Scientist: The site has a glycine in one of its helices, and with no side chain there, a binder's ring can lie close against the surface. The target is a bAvd-like domain-containing protein from the Parcubacteria group, possibly just one domain of it, and the binder is a nanobody.

Target: MQLPNVVFEFVLKQQDIFFVLFADVKFLPRGEQVLKINYLIKHMINDTHKLSGQFSMDIPIFKKTYDFMREFYVFELDFPKKDRYTLGQRCEFYIVDVLEGVMIAAQTEKSKKLQILEGVSNKLDLLKVFIRLSADLKILSDKRYIVCQNHLQEIGRMLGGWMRSVRE

Starting nanobody: DVQLVESGGGLVQAGGSLGLSCAASGTTISDQSMGWYRQAPGKQREMVATSNSWGYETYADSAKGRFTISRDNAKNTVYLQMNSLKPEDTAVYYCNYRRRRGFGVQRSYWGQGTQVTVSS

The two are predicted to dock like this:
């Protein structure tokens, strides 16, 4: 089984585990629901990091996006709780979308790869908008915004290079 | 709220074909995962096929080569085309919708299920 396929099968297995845990979590008091969900997020991030340590380094844009996800998670701990569940969660959604899109593009035949990569580009652009909004609303400090911007610009350059390579 | 409406189940002879559909309402499926699961009497519910928002498809070994999952995002609908049906495919088939909101957090929604019976 290839490492990219293992990542997607792991995510599907985590979804099945999360489905079972969601059924149990629904019957817990709200405070325990939050703790259980945070534990599951932390566990998934740790397991992905562990699996990333086993991944081939032949997908550099995946590594860079994963590094951004890890750093954004740390920055998000300092978001006000309200913003974590709204703006933060929106950013999280797009970060995961970019990771998944990159993995799928890596496994997709050349004739269909550009369409996937263009979709990744659109998701990356949306992520940049929400990161900028976070800075405009003073939720991200100027220093942390620059860190995020540097990550996203690097990911964008890698994506652009990949798309050019596929067009040729 | 999200609702899933399944159709297409029924009785079919072995070797036949059957197409299932699942229309979603209360949400847009284009950026989320959809799937088909089945449960035969006395067995646990099992995955048959899944499709994520990027079009990546996963099939159970028992379905590979015979079943095809597809989606029509404009109709907000997911399909399961089942060919070369066997008596072992007899089960209640469930549509599944998994909504991801953030890191690792998903909520599953299930349809009511549709009976597929394959006679020998």
């Amino acid at each position: 089984m290839q490492l990219p396929n293992v990542v997607f099968e792991f995510v599907l297995k985590q979804q099945d585990i999360f489905f079972v845990l969601f059924a149990d979590v629904k019957f817990l008091p709200r405070g325990e629901q939050v703790l259980k969900i945070n534990y599951l997020i932390k566990h998934m991030i740790n397991d992905t990091h562990k699996l990333s340590g086993q991944f081939s380094m032949d997908i550099p844009i995946f590594k860079k996006t994963y590094d951004f996800m890890r750093e954004f998670y740390v920055f998000e701990l300092d978001f006000p709780k309200k913003d974590r569940y709204t703006l933060g969660q929106r950013c999280e959604f797009y970060i995961v979308d970019v990771l998944e899109g990159v993995m799928i593009a890596a496994q997709t035949e050349k004739s269909k790869k550009l369409q996937i990569l263009e979709g990744v580009s659109n998701k990356l652009d949306l992520l940049k908008v929400f990161i900028r909004l976070s800075a405009d609303l003073k939720i991200l400090s100027d220093k942390r915004y620059i860190v995020c911007q540097n990550h996203l610009q690097e990911i964008g350059r890698m994506l652009g290079g990949w798309m050019r390579s596929v067009r040729e | 709220d999200v609702q899933l409406v399944e159709s297409g189940g029924g009785l079919v002879q072995a070797g036949g074909s059957l197409g299932l559909s699942c229309a979603a309402s209360g949400t847009t499926i284009s950026d989320q995962s959809m799937g088909w699961y089945r449960q035969a009497p006395g067995k646990q519910r099992e995955m048959v096929a899944t499709s994520n928002s990027w079009g990546y498809e996963t099939y159970a070994d028992s379905a590979k080569g015979r079943f095809t999952i597809s989606r029509d995002n404009a109709k907000n609908t997911v399909y399961l085309q089942m060919n070369s049906l066997k008596p072992e495919d007899t089960a209640v088939y469930y549509c599944n919708y998994r909504r991801r909101r953030g890191f690792g957090v998903q909520r599953s929604y299930w349809g009511q299920g549709t009976q597929v019976t394959v006679s020998s």

How do they meet?

Colleague: Every structure and outcome here is computed, and none is measured. Numbering runs sequentially along each chain, with no antibody scheme. The nanobody's Trp54, in CDR2, covers that glycine, the target's Gly101. Its Phe103, in CDR3, sits among the target's Met69, Phe72, Tyr73, Ile95 and Val96.

Scientist: Each step mutates the running best and is compared with it. What does G104F do?

Colleague: Predicted affinity rises, and this becomes the running best. Gly104, in CDR3, has no steady contact, whereas phenylalanine reaches the target's Phe22, Leu40 and Tyr73. Covering that greasy surface probably helps, although the pose also shifts.

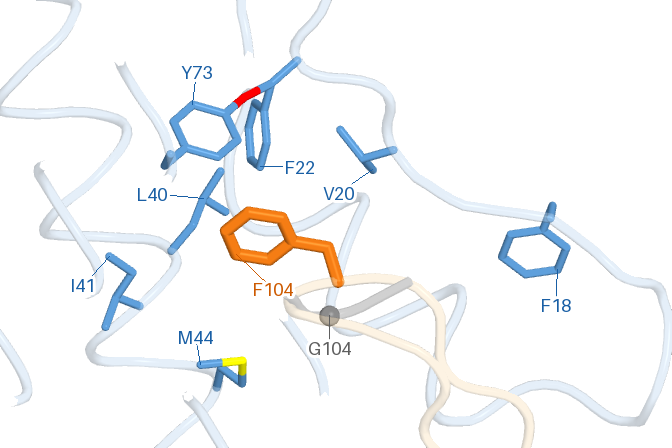
G104F near target Phe22, Leu40 and Tyr73, with the old side chain gray, the new one orange and target residues blue. Here and below, any dashes link polar atoms that lie close in one sampled model; only those that persist from model to model count as bonds in the text.

Scientist: And F103Y, next door?

Colleague: It ranks far lower. Phe103 nestles against the target's Met69, Tyr73, Ile95 and Val96, while its backbone hydrogen-bonds to Glu92. With tyrosine, no reliable pose emerges. The added hydroxyl may find neither room nor a partner in this largely nonpolar pocket.

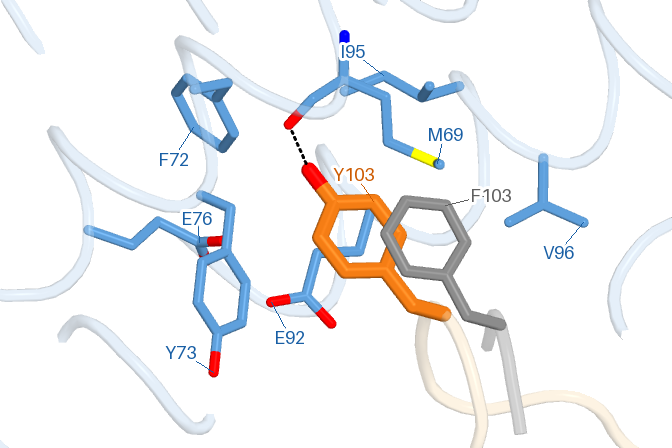
F103Y with target Met69, Phe72, Tyr73, Ile95 and Val96.

Scientist: What about S108Q, further along CDR3?

Colleague: It is predicted to be harmless but no help, so serine stays. Ser108 only grazes the target's Val11 and Gln15, and glutamine, in a shifted pose, brushes Lys13. Neither side chain seems to contribute much.

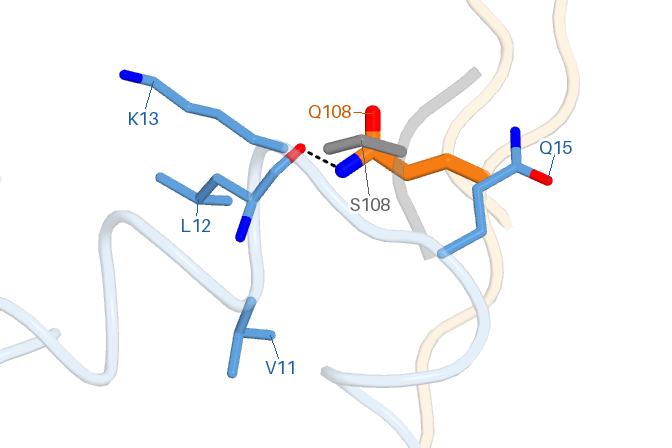
S108Q beside target Val11, Leu12, Lys13 and Gln15.

Scientist: How does W54E fare in CDR2?

Colleague: Predicted affinity falls sharply. Trp54 spreads across the target's Gly101, Ile104, Ile116, Gly119 and Val120, and hydrogen-bonds to the backbone of Asp97. The glutamate variant cannot be placed with confidence. It gives up the broad ring and would bring negative charge near the target's Asp97 and Glu100, both plausible costs.

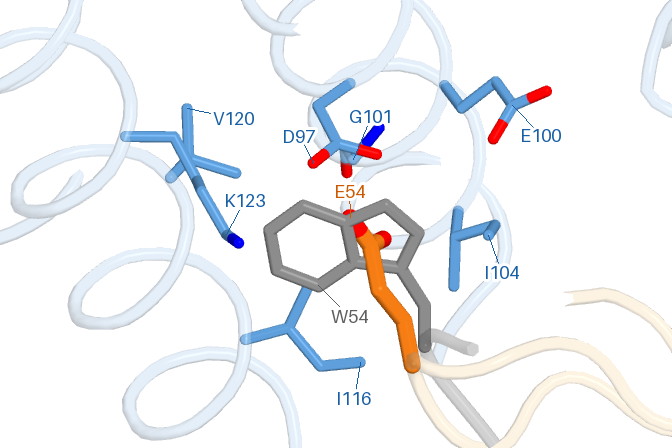
W54E overlaid on the earlier pose, with target Asp97, Glu100, Gly101 and Ile104.

Scientist: And Y56I, in the same loop?

Colleague: That ranks lower. Both side chains touch the target's Ile104, but isoleucine cannot make tyrosine's hydrogen bond to Gln107. The pose moves, and the binder's Trp54 loses its bond to the target's Asp97 backbone, so Tyr56 may help position its neighbour.

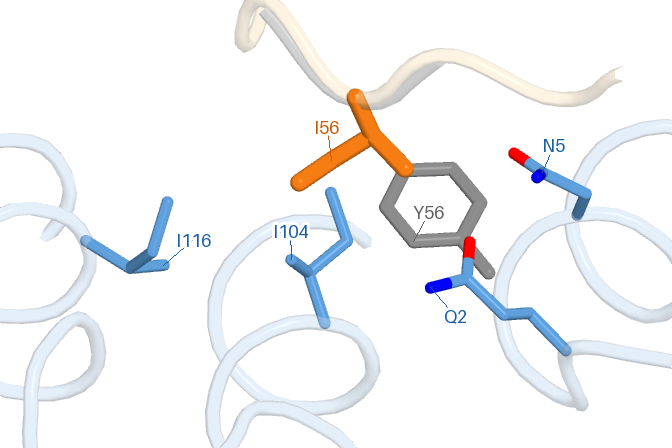
Y56I near target Ile104 and Ile116, with the old binder overlaid on the new pose.

Scientist: What happens with W54L?

Colleague: It is predicted to be very harmful, leaving no dependable pose. Leucine is hydrophobic and uncharged, so glutamate's charge is unlikely to be the whole story here. The surface around the target's Gly101 and Gly119 seems to want a flat ring, perhaps with a hydrogen-bond donor, and leucine offers neither.

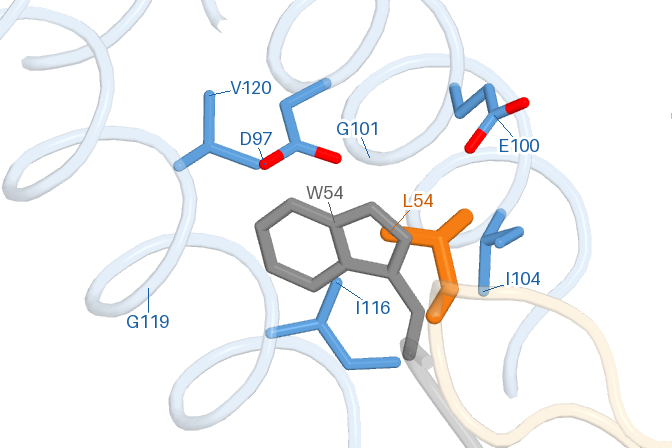
W54L overlaid on the earlier pose, with target Gly101, Ile116, Gly119 and Val120.

Scientist: What about N96R, at the base of CDR3?

Colleague: The design ranks higher, and Arg96 joins Phe104 in the running best. Asparagine has no lasting contact with the target, while the long, positive arginine forms a salt bridge with its Asp47. That pairing is the likely source of the gain.

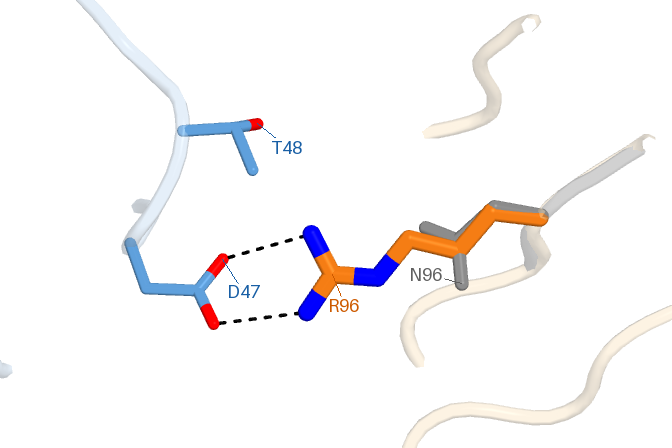
N96R near target Asp47 and Thr48, with the old binder overlaid on the new pose.

Scientist: And T58V, in CDR2?

Colleague: Predicted affinity holds about level, and threonine is kept. Valine swaps a hydroxyl for a methyl and, as the pose shifts, rests against the target's Lys50, which threonine only skims. The closer contact brings no evident benefit.

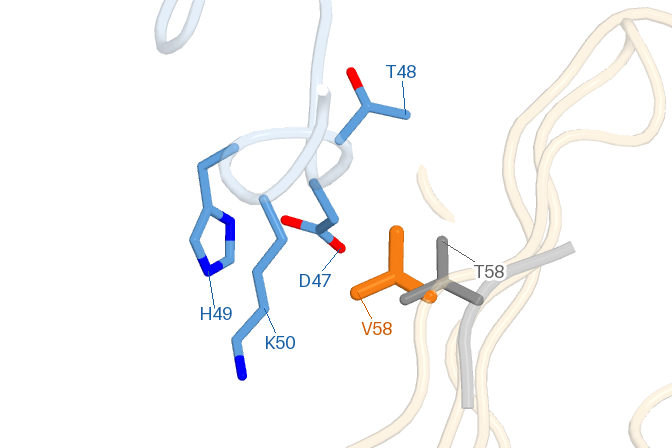
T58V beside target Asp47, Thr48, His49 and Lys50.

Scientist: How does R96K+R100L do in CDR3?

Colleague: Together they rank far lower. In the running best, Arg96 pairs with the target's Asp47, while Arg100 pairs with Asp97 and lies along Phe93 and Val96. The variant has no trustworthy pose. Lysine keeps the charge with less reach and leucine removes it, but their effects cannot be separated.

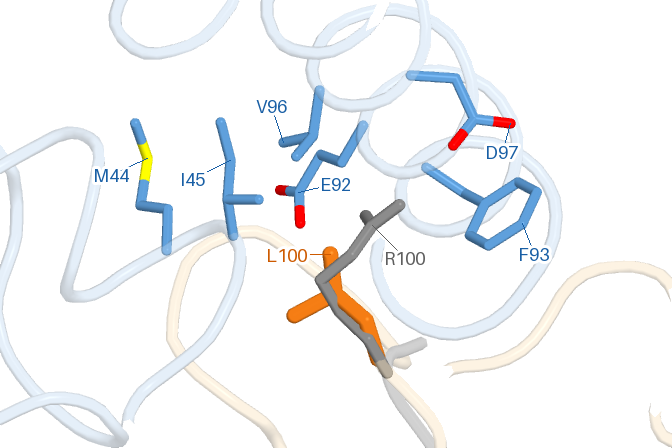
R100L overlaid on the earlier pose, with target Phe93, Val96 and Asp97.

Scientist: And R98S, between those positions?

Colleague: Predicted affinity falls steeply. Arg98 hydrogen-bonds to the target's backbone at Met44 and Ile45 and leans on Asn46. Serine makes no steady contact, and the pose changes. It is presumably too short to hold that target loop.

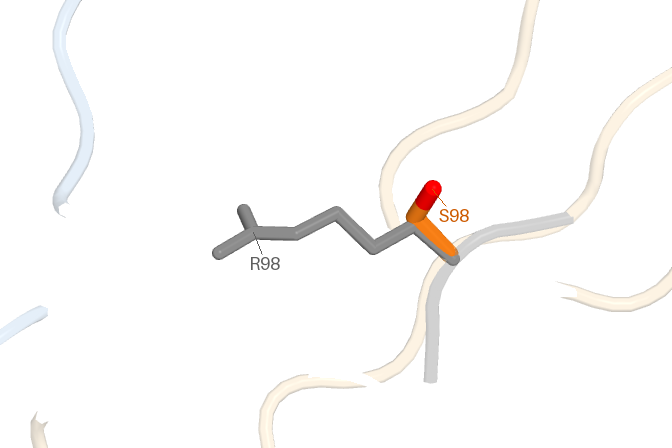
Close-up of R98S, with the old binder overlaid on the new pose and no target residue near enough to draw.

Scientist: What does F103G do?

Colleague: It is predicted to be severely harmful. The Phe103 pocket now includes the target's Met44, and glycine would leave it empty while loosening CDR3. No convincing pose remains. Glycine could in principle keep the backbone bond to the target's Glu92, which suggests the ring itself matters.

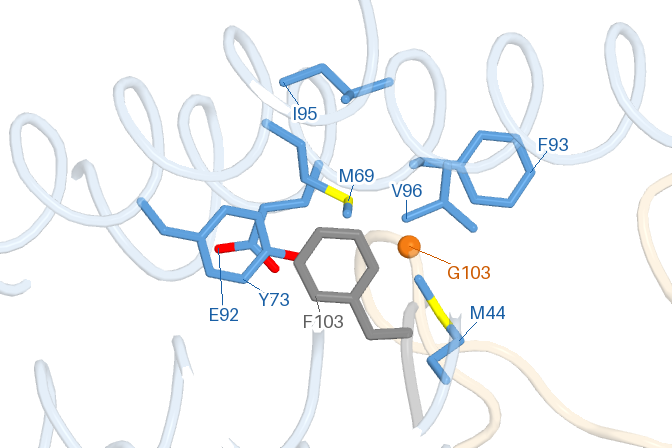
F103G with target Met44, Met69, Tyr73, Ile95 and Val96.

Scientist: What about S33I, in CDR1?

Colleague: It ranks much lower, with no settled pose. Ser33 has no steady target contact to lose, so the contacts don't explain this. A bulky, branched side chain might crowd the interface or the nanobody's own loops.

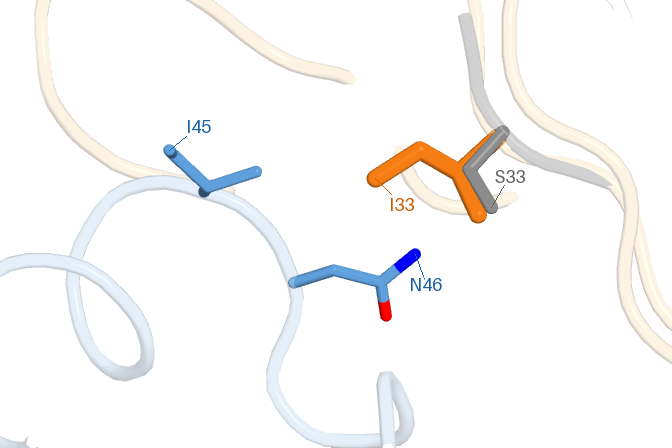
S33I overlaid on the earlier pose, with target Ile45 and Asn46.

Scientist: And N52K+F104Y, spanning CDR2 and CDR3?

Colleague: Predicted affinity falls a long way. Lys52 replaces asparagine's hydrogen bond to the target's Glu100 with a salt bridge, and Tyr104 touches the target's Leu40 where phenylalanine touches Tyr73. In the shifted pose, the binder's Asp31 gains a salt bridge to the target's Arg90, but Trp54 slips off the target's Gly119 and Val120. New charge pairs apparently don't offset the disturbed packing, though neither mutation can be blamed alone.

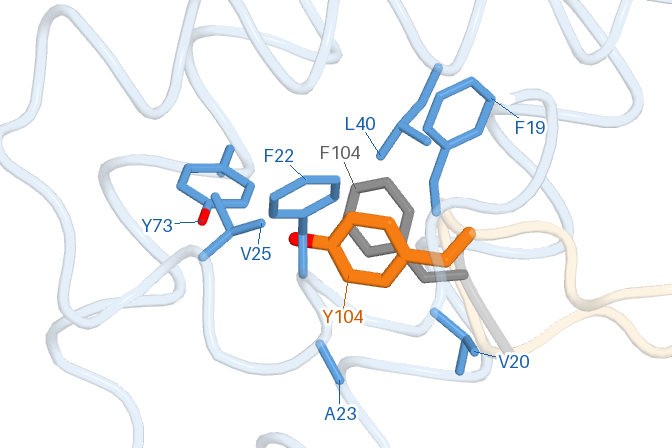
F104Y with target Phe19, Phe22, Leu40 and Tyr73.

Scientist: How about G102A, in CDR3?

Colleague: This is predicted to be very harmful, and the binder finds no clear pose. Gly102 only lightly touches the target's Gln89, Glu92, Phe93 and Val96. There may be no space for a methyl, or the loop may need a bend that favors glycine to seat Phe103.

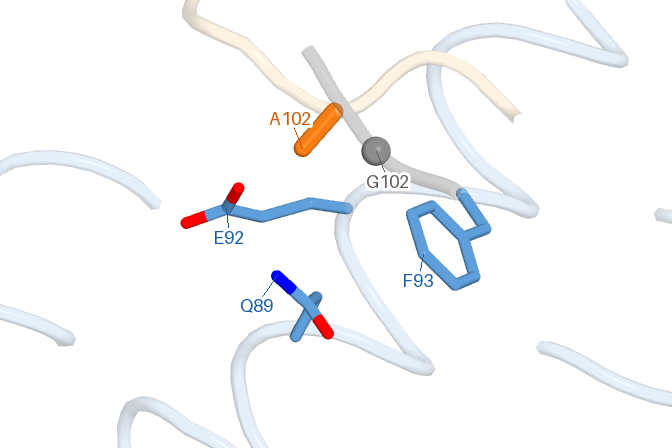
G102A beside target Gln89, Glu92 and Phe93.

Scientist: What comes of W54Y+Q106N?

Colleague: Predicted affinity rises, and both enter the running best. Tyr54 keeps a flat ring over the target's Gly101 and Gly119. It gives up Glu100 and Ile104 but hydrogen-bonds to the Asp97 backbone, a bond Trp54 has lacked in the latest running best. The binder's Ser53 gains a hydrogen bond to the target's Lys123. In CDR3, Gln106 grazes the target's His43, and Asn106 also brushes Phe10 and Met44. The clearer changes are around Tyr54, but the credit belongs to the pair.

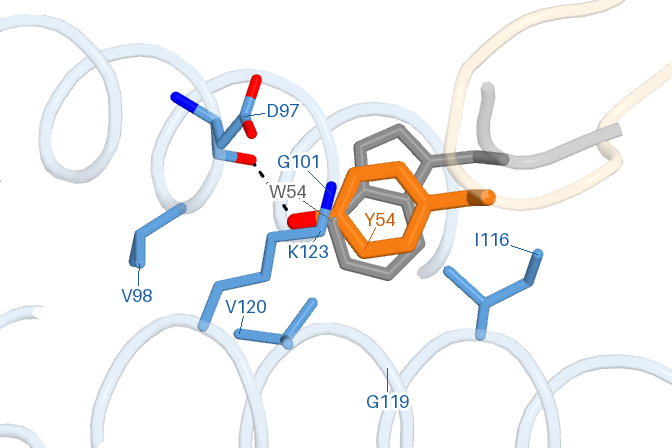
W54Y with target Asp97, Gly101, Gly119, Val120 and Lys123.

Scientist: And F103Q?

Colleague: It ranks far lower, with no credible pose. Glutamine would put a polar amide among the target's Met44, Met69, Ile95 and Val96, where phenylalanine fits. Taken with tyrosine and glycine, this suggests the pocket selects for both shape and nonpolar character.

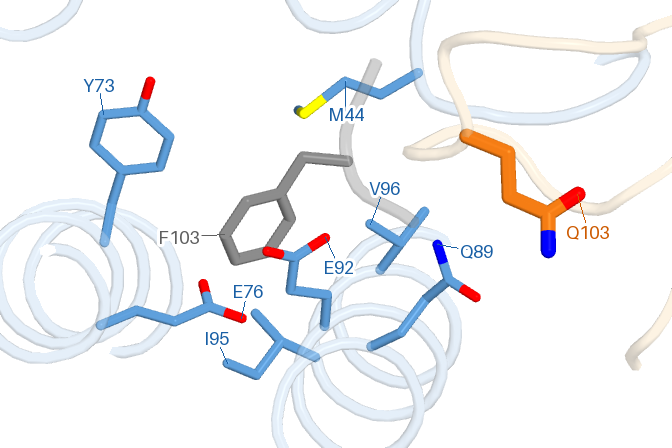
F103Q overlaid on the earlier pose, with target Met44, Tyr73, Ile95 and Val96.

Scientist: Which design comes out best overall?

Colleague: The one carrying W54Y+N96R+G104F+Q106N. It ranks far higher than the start, with moderate confidence in its predicted interface.

Final nanobody: DVQLVESGGGLVQAGGSLGLSCAASGTTISDQSMGWYRQAPGKQREMVATSNSYGYETYADSAKGRFTISRDNAKNTVYLQMNSLKPEDTAVYYCRYRRRRGFFVNRSYWGQGTQVTVSS

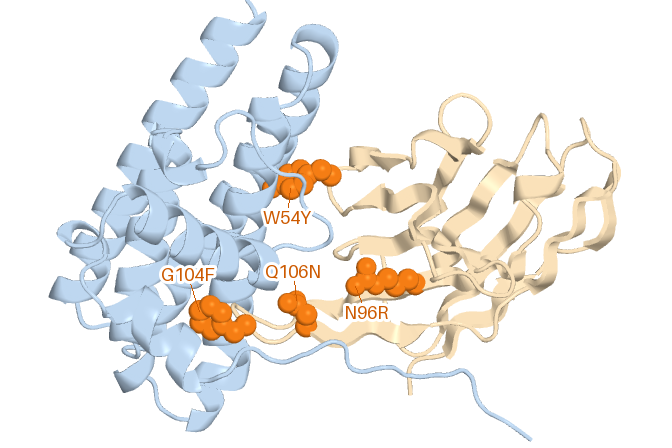
The final complex, with the target pale blue, the binder pale orange and side chains that differ from the start as orange spheres.

Scientist: So what does this target want from a binder?

Colleague: The predictions favor aromatic anchors. Binder Phe103 fills the pocket around the target's Met69, Tyr73 and Val96, and Phe104 covers the target's Leu12, Ile17, Leu40 and Met44 in the final pose. Position 54 suits tyrosine or tryptophan over the target's helical glycines, with Tyr56 alongside.

Around these, they favor long, positive side chains. Binder Arg96 finally pairs with the target's Glu9 and Asp47, and Arg98 with Glu9 and the Ile45 backbone. Arg100 pairs with the target's Asp97 and Glu100, though it is never changed alone.

They argue against tyrosine, glutamine or glycine at binder position 103, glutamate or leucine at 54, isoleucine at 56, serine at 98, and added bulk at Gly102 or Ser33. Positions 58 and 108 tolerate the swaps tried but gain nothing from them.